# Mutating an antibody against a DUF7540 domain-containing protein

The surface this antibody Fv covers on its target, a DUF7540 domain-containing protein, spans strands rich in lysine and arginine, adjoining loops and part of a helix. All structures and binding effects here are computed, and none has been tested experimentally.

Target: MAKTIYRREKLEQELGHVGAQNFMSRQVERAVNSPRCSKVCRVWHRDGDKRVLDEVIISGQANYQL

Starting antibody: VH: QVQLVQSGAEVKKPGASVKVSCKASGYTFTDSYMHWVRQAPGQGLEWMGRIDAEDGETKYAPRLQDRVTMTRDTSTSTVYMELSSLRSEDTAVYYCARQDEDNAYGMDVWGQGTTVTVSS VL: DVVMTQSPLSLPVTLGQPASISCKSSQSDDLEYEILSLNWFQQRPGQSPRRLIYKVSKRSSGVPDRFSGSGSGTDFTLKISRVEAEDVGVYYCMQRDDDSDTFGQGTRLEIK

This is the structural model for those sequences.
Amino acid sequence: MAKTIYRREKLEQELGHVGAQNFMSRQVERAVNSPRCSKVCRVWHRDGDKRVLDEVIISGQANYQL
Amino acid sequence: QVQLVQSGAEVKKPGASVKVSCKASGYTFTDSYMHWVRQAPGQGLEWMGRIDAEDGETKYAPRLQDRVTMTRDTSTSTVYMELSSLRSEDTAVYYCARQDEDNAYGMDVWGQGTTVTVSS
Amino acid sequence: DVVMTQSPLSLPVTLGQPASISCKSSQSDDLEYEILSLNWFQQRPGQSPRRLIYKVSKRSSGVPDRFSGSGSGTDFTLKISRVEAEDVGVYYCMQRDDDSDTFGQGTRLEIK
């Protein structure tokens, strides 16, 4: 059982806003194409009328790192 | 040819335990998870849990975790499921099923099933 | 807790006609799921279940091409393009979530 959690705020500290979004998108794309990924979960909260992505959680045996 | 062969039917009284075996052949036993799924008469499929054949790590369905134990013996390529404190509602056909070796999805090979009857 | 809901629960079909079975996973407002480990099983009368479809749309070896799976996110469909007598049985969807598996309640396919 494996989970990989990408937290937006932590990634923004290292990569900036655009960098964090691009990194998380790449990890999701790699995960959905992996034979061992079972699920992707996006954790949101609301900020007024907008949703803000807080975390991306990838379930399966794939381990994706910076 | 991948094959899962289970032990024979069991008749038990309430309060007893049952241990069902599942012998695997035709693949590398330690490369897969083994799942247990049961089906009460006229009912659907209920996942009970799984065991990693490599290291013996288990995950059980929350409803059963107090009563189910899964073990394996790598020397005989066999998985065991033991269910304790049996009740009449545990009457079911019990299946073992291999998790797909080539990808991490679903249960690609199933055993023939073992009927467990719990009656007073 | 994940709940898998199938519809219809009973599906009478005329031989040679198409059949369609829906499977939906529960979802919450704060969590958006993209389920990749969605499987379909067939259980013929008196037999063990048999996997038909894995990873949403991939047919298992030996499964006729009249069976197809589709869907994304939390909504999925199994289709049989032309139902044959041997297709009688109960069909289950299943989702794998963090090494836990959840079956739908089943759809009984019958020939009318």
């Amino acid at each position: 059982m494996a989970k990989t959690i990408y937290r937006r705020e932590k990634l923004e500290q290292e990569l900036g806003h655009v960098g964090a979004q691009n990194f998380m998108s790449r990890q999701v794309e790699r995960a959905v194409n992996s034979p061992r990924c079972s699920k992707v979960c996006r954790v949101w909260h609301r900020d007024g009328d907008k949703r803000v992505l807080d975390e991306v959680i990838i379930s399966g045996q794939a381990n994706y790192q910076l | 040819q991948v094959q899962l062969v289970q032990s024979g039917a069991e008749v038990k009284k309430p309060g007893a335990s049952v241990k069902v075996s599942c012998k695997a052949s035709g693949y590398t036993f330690t490369d897969s998870y083994m799942h247990w799924v049961r089906q009460a008469p006229g009912q659907g499929l209920e996942w009970m849990g799984r065991i990693d054949a490599e290291d013996g790590e288990t995950k059980y369905a929350p409803r059963l975790q107090d009563r189910v134990t899964m073990t394996r013996d790598t020397s005989t390529s066999t998985v065991y499921m033991e269910l304790s404190s049996l009740r009449s509602e545990d009457t079911a056909v019990y299946y073992c099923a291999r998790q797909d070796e080539d990808n991490a999805y679903g249960m690609d090979v199933w055993g023939q099933g073992t009927t467990v009857t719990v009656s007073s | 807790d994940v709940v898998m809901t199938q519809s219809p629960l009973s599906l009478p079909v005329t031989l040679g006609q198409p059949a369609s079975i829906s499977c939906k996973s529960s979802q919450s407002d704060d969590l958006e799921y993209e389920i990749l480990s969605l499987n379909w099983f067939q259980q013929r009368p008196g037999q063990s279940p048999r996997r038909l479809i894995y990873k949403v749309s991939k047919r298992s070896s030996g499964v006729p091409d009249r069976f197809s799976g589709s869907g994304s996110g939390t909504d999925f469909t199994l289709k049989i393009s032309r139902v044959e007598a041997e297709d009688v049985g109960v069909y289950y969807c299943m989702q794998r979530d963090d090494d836990s598996d959840t079956f739908g309640q089943g759809t009984r396919l019958e020939i009318k």

Numbering is sequential along each chain, not by an antibody scheme. Antibody residues are marked heavy or light, and the baseline is the best design so far.

## Arginine in place of heavy Asp102, glycine in place of light Leu31

Problem: What follows from reversing a CDR-H3 charge while removing a CDR-L1 side chain?

Solution: Predicted affinity increases, and both mutations enter the baseline. Heavy Asp102 only grazes target Pro35, whereas arginine makes a backbone hydrogen bond with target Arg36. Glycine gives up leucine's packing against target Cys41 and Val43. Neither mutation can be credited alone.

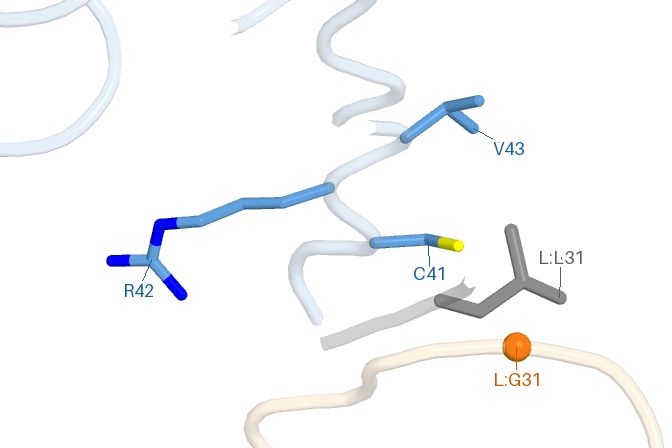
Glycine in place of light Leu31, old residue gray and new orange, with target Cys41, Arg42 and Val43 blue. Dashes in these pictures mark polar contacts in a single prediction; the text goes by what most predictions agree on, which may be fewer bonds.

## Asparagine in place of light Glu34, proline in place of light Leu36

Problem: How does CDR-L1 take an amide and a proline?

Solution: The mutant ranks far lower and is dropped. In the baseline, light Glu34 and Leu36 pair backbones with target Val40 and Ser38. The mutant cannot be placed reliably, but proline, lacking an amide hydrogen, could disrupt that pairing.

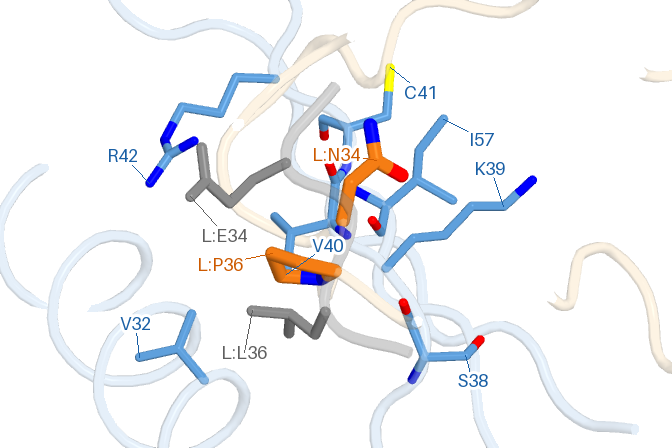
Light Asn34 and Pro36, overlaid on the baseline pose, near target Val32, Ser38 and Val40.

## Aspartate in place of heavy Asn103

Problem: What does turning this CDR-H3 amide into an acid do?

Solution: Predicted binding is reduced, so asparagine stays. Its packing against target Pro35 disappears, as does heavy Ala104's backbone hydrogen bond with that proline. The added charge may unsettle the loop.

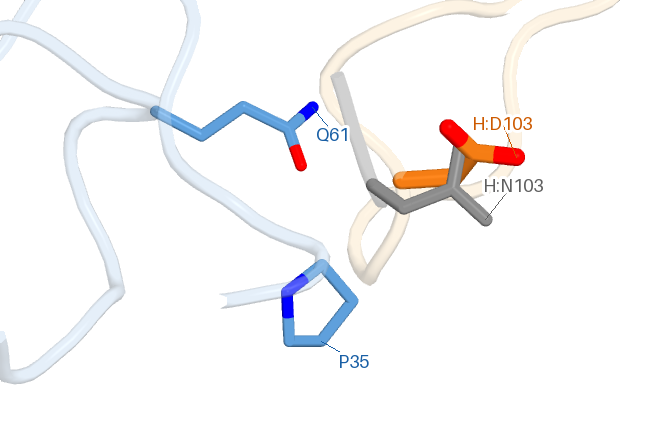
Aspartate in place of heavy Asn103, with target Pro35 and Gln61.

## Lysine in place of heavy Glu101

Problem: How does this CDR-H3 charge reversal fare?

Solution: The mutant is predicted to bind more tightly and becomes the baseline. Both residues only brush target Arg36, and lysine also brushes target Gln61. These faint contacts do not explain the gain.

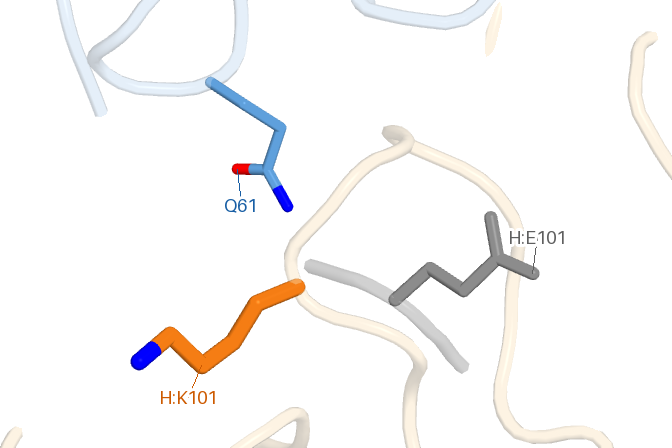
Lysine in place of heavy Glu101 near target Gln61, with the old antibody overlaid on the new pose.

## Isoleucine in place of light Val56

Problem: Does an extra carbon in CDR-L2 matter?

Solution: Predicted binding is essentially unchanged, and valine stays. Neither side chain makes lasting contact with the target.

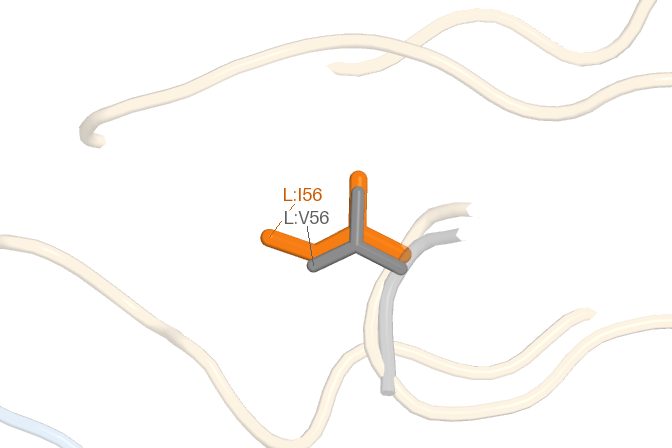
Isoleucine in place of light Val56, with no target residue close enough to draw.

## Arginine in place of light Lys55, isoleucine in place of light Arg96

Problem: What happens when CDR-L2 gains an arginine and CDR-L3 loses one?

Solution: The mutant ranks higher, and both mutations carry forward. Light Lys55 hydrogen-bonds to the backbone of target Val32 and Ser34; arginine bonds to that of Ser34 and Cys37 and rests against Pro35. Its broad guanidinium group may suit this loop's carbonyls. Light Ile96 skims target Met1 and Ser38, replacing a residue without steady contact, and may also contribute.

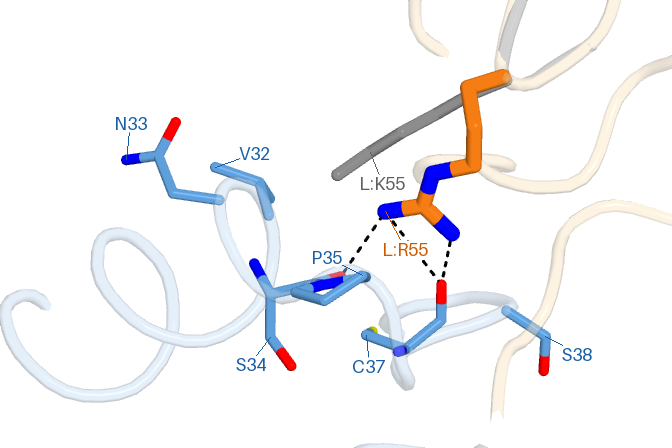
Arginine in place of light Lys55, with target Ser34, Pro35 and Cys37.

## Glutamine in place of light Ser37, aspartate in place of light Arg55

Problem: How do a longer CDR-L1 side chain and a CDR-L2 acid combine?

Solution: Predicted affinity decreases sharply, so the baseline stands. Glutamine keeps the backbone pairing with target Ser38 but loses serine's additional hydrogen bond there. Aspartate forfeits arginine's hold on target Ser34, Pro35 and Cys37, plausibly because carboxylates cannot donate hydrogen bonds. Either loss could matter.

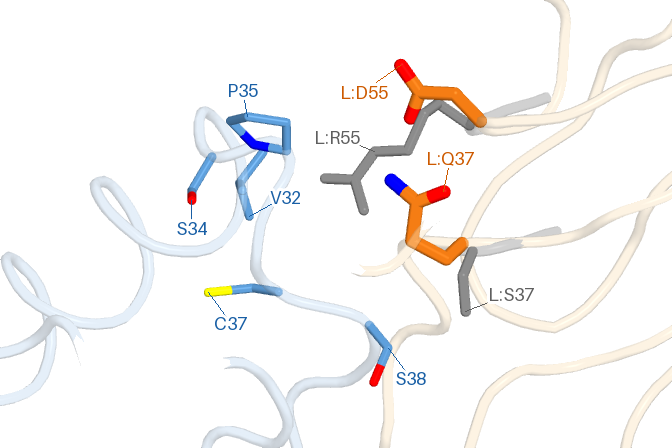
The new light Gln37 and Asp55, with target Ser34, Pro35, Cys37 and Ser38.

## Lysine in place of light Gly31

Problem: What does restoring a side chain here do?

Solution: The mutant ranks about level, and glycine remains. Lysine lies against target Cys41, which glycine hardly reaches, but light Glu32 loses its salt bridge to target Arg42, perhaps offsetting the added contact.

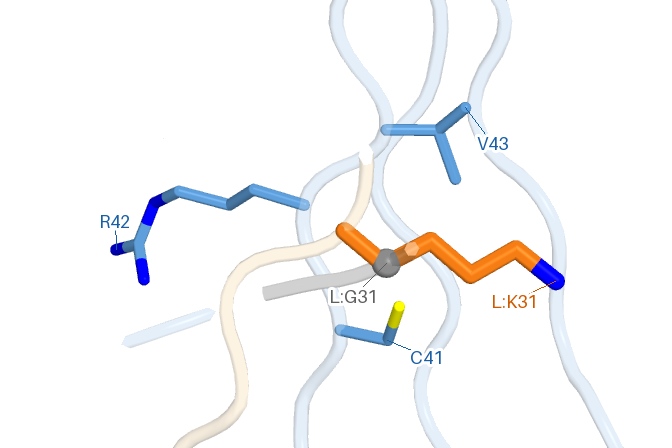
Lysine in place of light Gly31, with target Cys41, Arg42 and Val43.

## Serine in place of light Leu36, tryptophan in place of light Gln95

Problem: What comes of shrinking a CDR-L1 residue and enlarging one in CDR-L3?

Solution: This mutant is predicted to bind far more weakly and is discarded. Serine preserves backbone pairing with target Ser38 but loses leucine's hydrophobic contact with target Val32 and Cys37. Tryptophan presses against target Lys39, which glutamine only grazes. Lost packing, added bulk or both may be responsible.

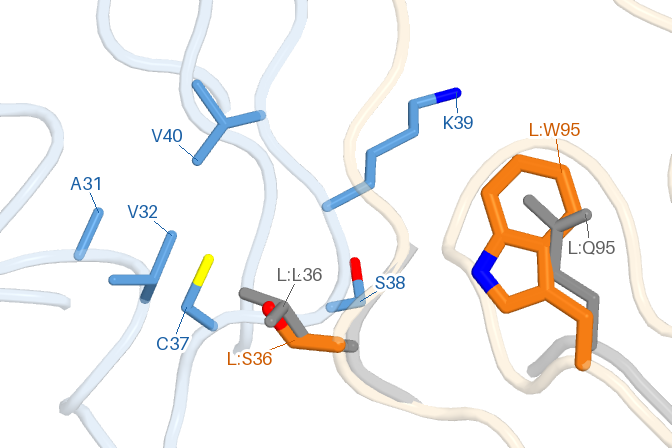
The new light Ser36 and Trp95, with target Val32, Cys37, Ser38 and Lys39.

## Lysine in place of heavy Arg102

Problem: Does the choice of basic side chain matter here?

Solution: Predicted affinity holds roughly steady, and arginine stays. A backbone hydrogen bond with target Arg36 gives way to packing against target Leu66, apparently an even trade.

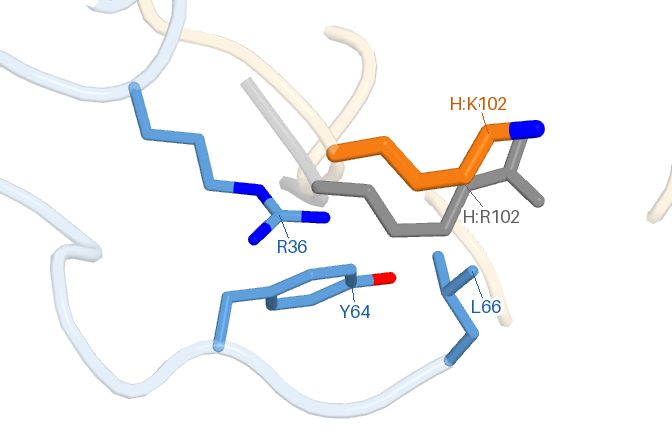
Lysine in place of heavy Arg102, with target Arg36, Tyr64 and Leu66.

## Phenylalanine in place of light Glu34, valine in place of light Asp98

Problem: How do hydrophobic replacements for two acids fare?

Solution: The mutant ranks lower, and neither is kept. Phenylalanine retains backbone pairing with target Val40, while valine keeps contact with target Met1 and adds Ser59. Light Asp97 loses its hydrogen bond to target Ser38, at best a partial explanation.

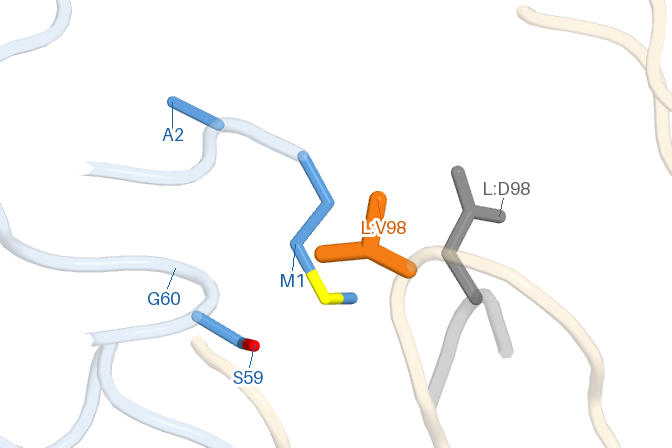
Valine in place of light Asp98, with target Met1 and Ser59.

## Leucine in place of heavy Ala104, isoleucine in place of light Glu34

Problem: What do branched hydrophobic residues do at these backbone-pairing positions?

Solution: Predicted binding scarcely changes, so the baseline stands. Both pairings survive. Leucine extends alanine's packing to target Met1, Cys37 and Gln61, and isoleucine meets target Val32 and Val40. Lost bonds from light Asp97 and Asp99 to target Ser38 and Lys3 may cancel these additions.

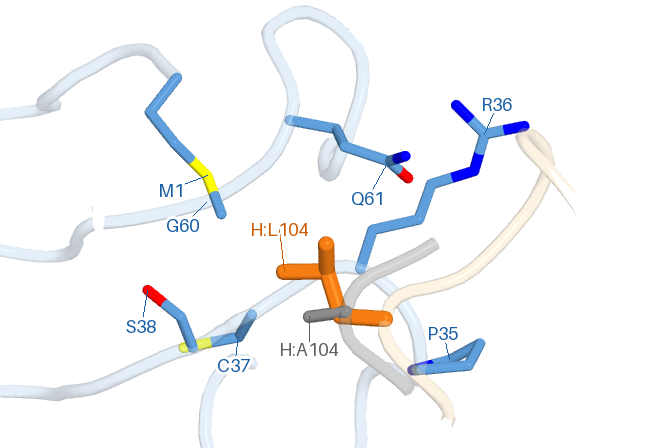
Leucine in place of heavy Ala104, with target Met1, Pro35, Arg36 and Gln61.

## Lysine in place of light Arg55, asparagine in place of light Ile96

Problem: What if lysine returns alongside a polar CDR-L3 residue?

Solution: Predicted affinity decreases, and both mutations are dropped. Lysine bonds to the backbone of target Val32, leaving Ser34, Pro35 and Cys37. Asparagine, like isoleucine, hardly meets the target. This points toward light position 55 without isolating it.

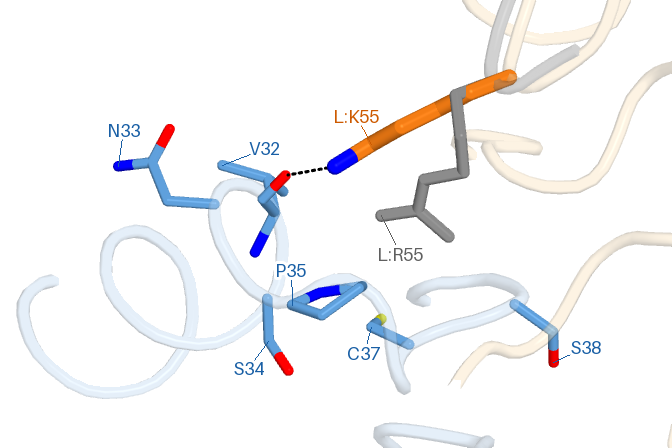
Lysine in place of light Arg55, with target Val32, Ser34 and Cys37.

## Tryptophan in place of light Tyr33

Problem: What does a larger aromatic group do in CDR-L1?

Solution: The ranking is about the same, and tyrosine remains. Both residues cover target Lys39 and Cys41. Tryptophan also reaches target Val40, while light Glu32 loses its salt bridge to target Arg42.

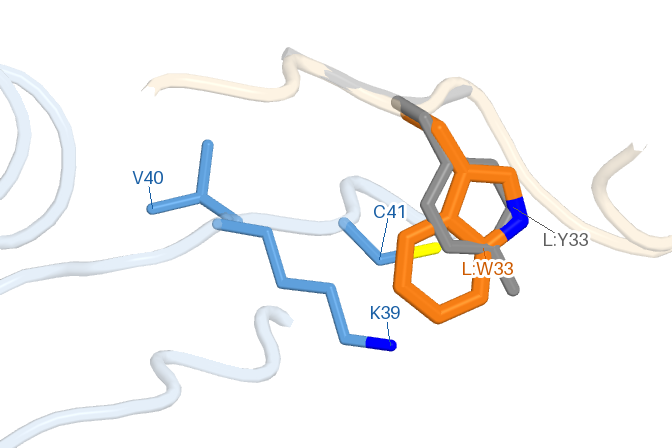
Tryptophan in place of light Tyr33, with target Lys39, Val40 and Cys41.

## Leucine in place of light Ile96

Problem: Does moving the side chain's branch point matter?

Solution: Predicted binding is virtually unchanged, so isoleucine stays. Both isomers only skim target Ser38, probably too lightly for shape to count.

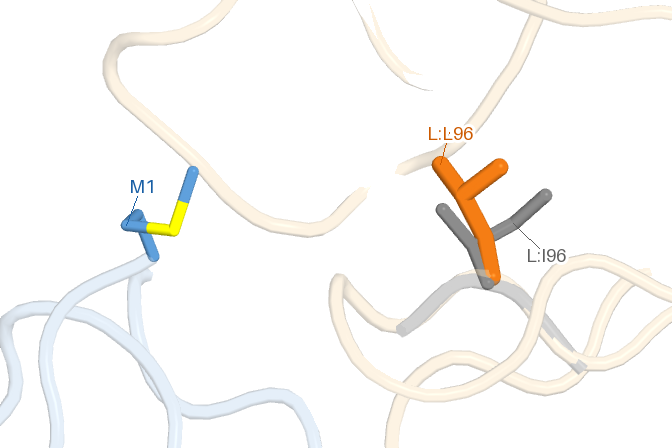
Leucine in place of light Ile96, with target Met1.

## Threonine in place of light Asp97, tyrosine in place of light Asp99

Problem: How do hydroxyl groups compare with these CDR-L3 carboxylates?

Solution: Predicted binding is reduced, and the aspartates stay. Both form salt bridges with target Lys39; light Asp97 also bonds to target Ser38, and light Asp99 to target Lys3. Threonine merely brushes target Met1, and tyrosine finds no stable partner. Lost charge pairing is the likely cause.

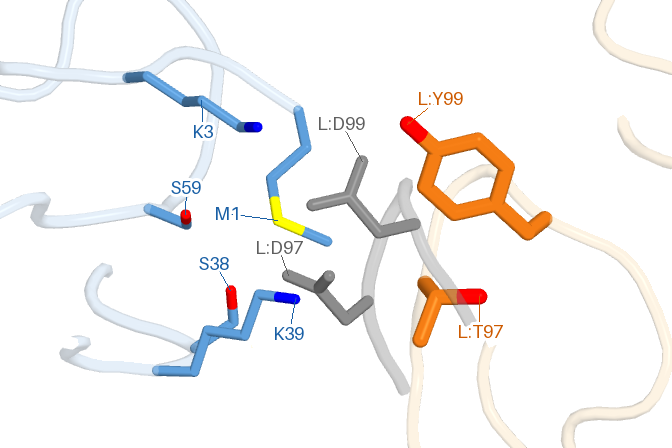
The new light Thr97 and Tyr99, with target Met1, Lys3, Ser38 and Lys39.

## What this target wants

The best design ranks far higher than the start, with a confidently predicted interface. It carries five mutations, giving heavy Lys101 and Arg102 and light Gly31, Arg55 and Ile96.

Final antibody: VH: QVQLVQSGAEVKKPGASVKVSCKASGYTFTDSYMHWVRQAPGQGLEWMGRIDAEDGETKYAPRLQDRVTMTRDTSTSTVYMELSSLRSEDTAVYYCARQDKRNAYGMDVWGQGTTVTVSS VL: DVVMTQSPLSLPVTLGQPASISCKSSQSDDGEYEILSLNWFQQRPGQSPRRLIYRVSKRSSGVPDRFSGSGSGTDFTLKISRVEAEDVGVYYCMQIDDDSDTFGQGTRLEIK

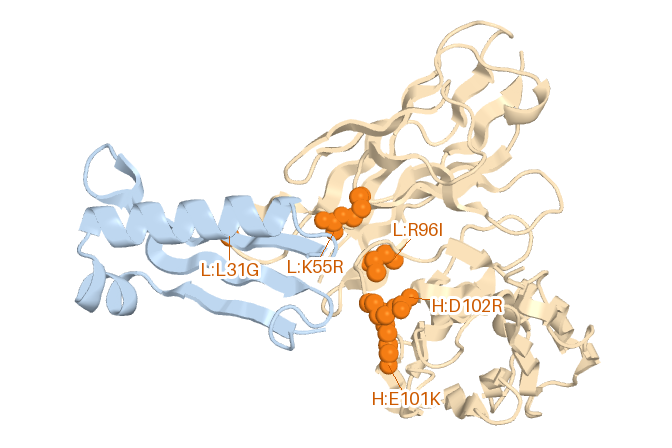
The final complex, target pale blue and antibody pale orange, with mutated side chains as orange spheres.

The predictions favor a CDR-L1 backbone that pairs with target Ser38, Val40 and Arg42. Along it, they favor hydrophobic light Leu36 against target Val32 and Cys37, with small, polar light Ser37 beside it. Either aromatic tried serves at light position 33. Light Glu32, never mutated, forms salt bridges with target Arg42 and Arg51.

Around this core, they favor light Arg55 donating hydrogen bonds to the target's loop, and light Asp97 and Asp99 facing its lysines, although the evidence comes from paired mutations. Charge preference is local: despite the basic target surface, lysine at heavy position 101 and asparagine at 103 both outrank acids.

The predictions argue against proline in the paired stretch, a small polar residue at light position 36, an acid at light position 55, and removing the salt-bridging CDR-L3 acids. Extra packing alone brings no clear predicted gain.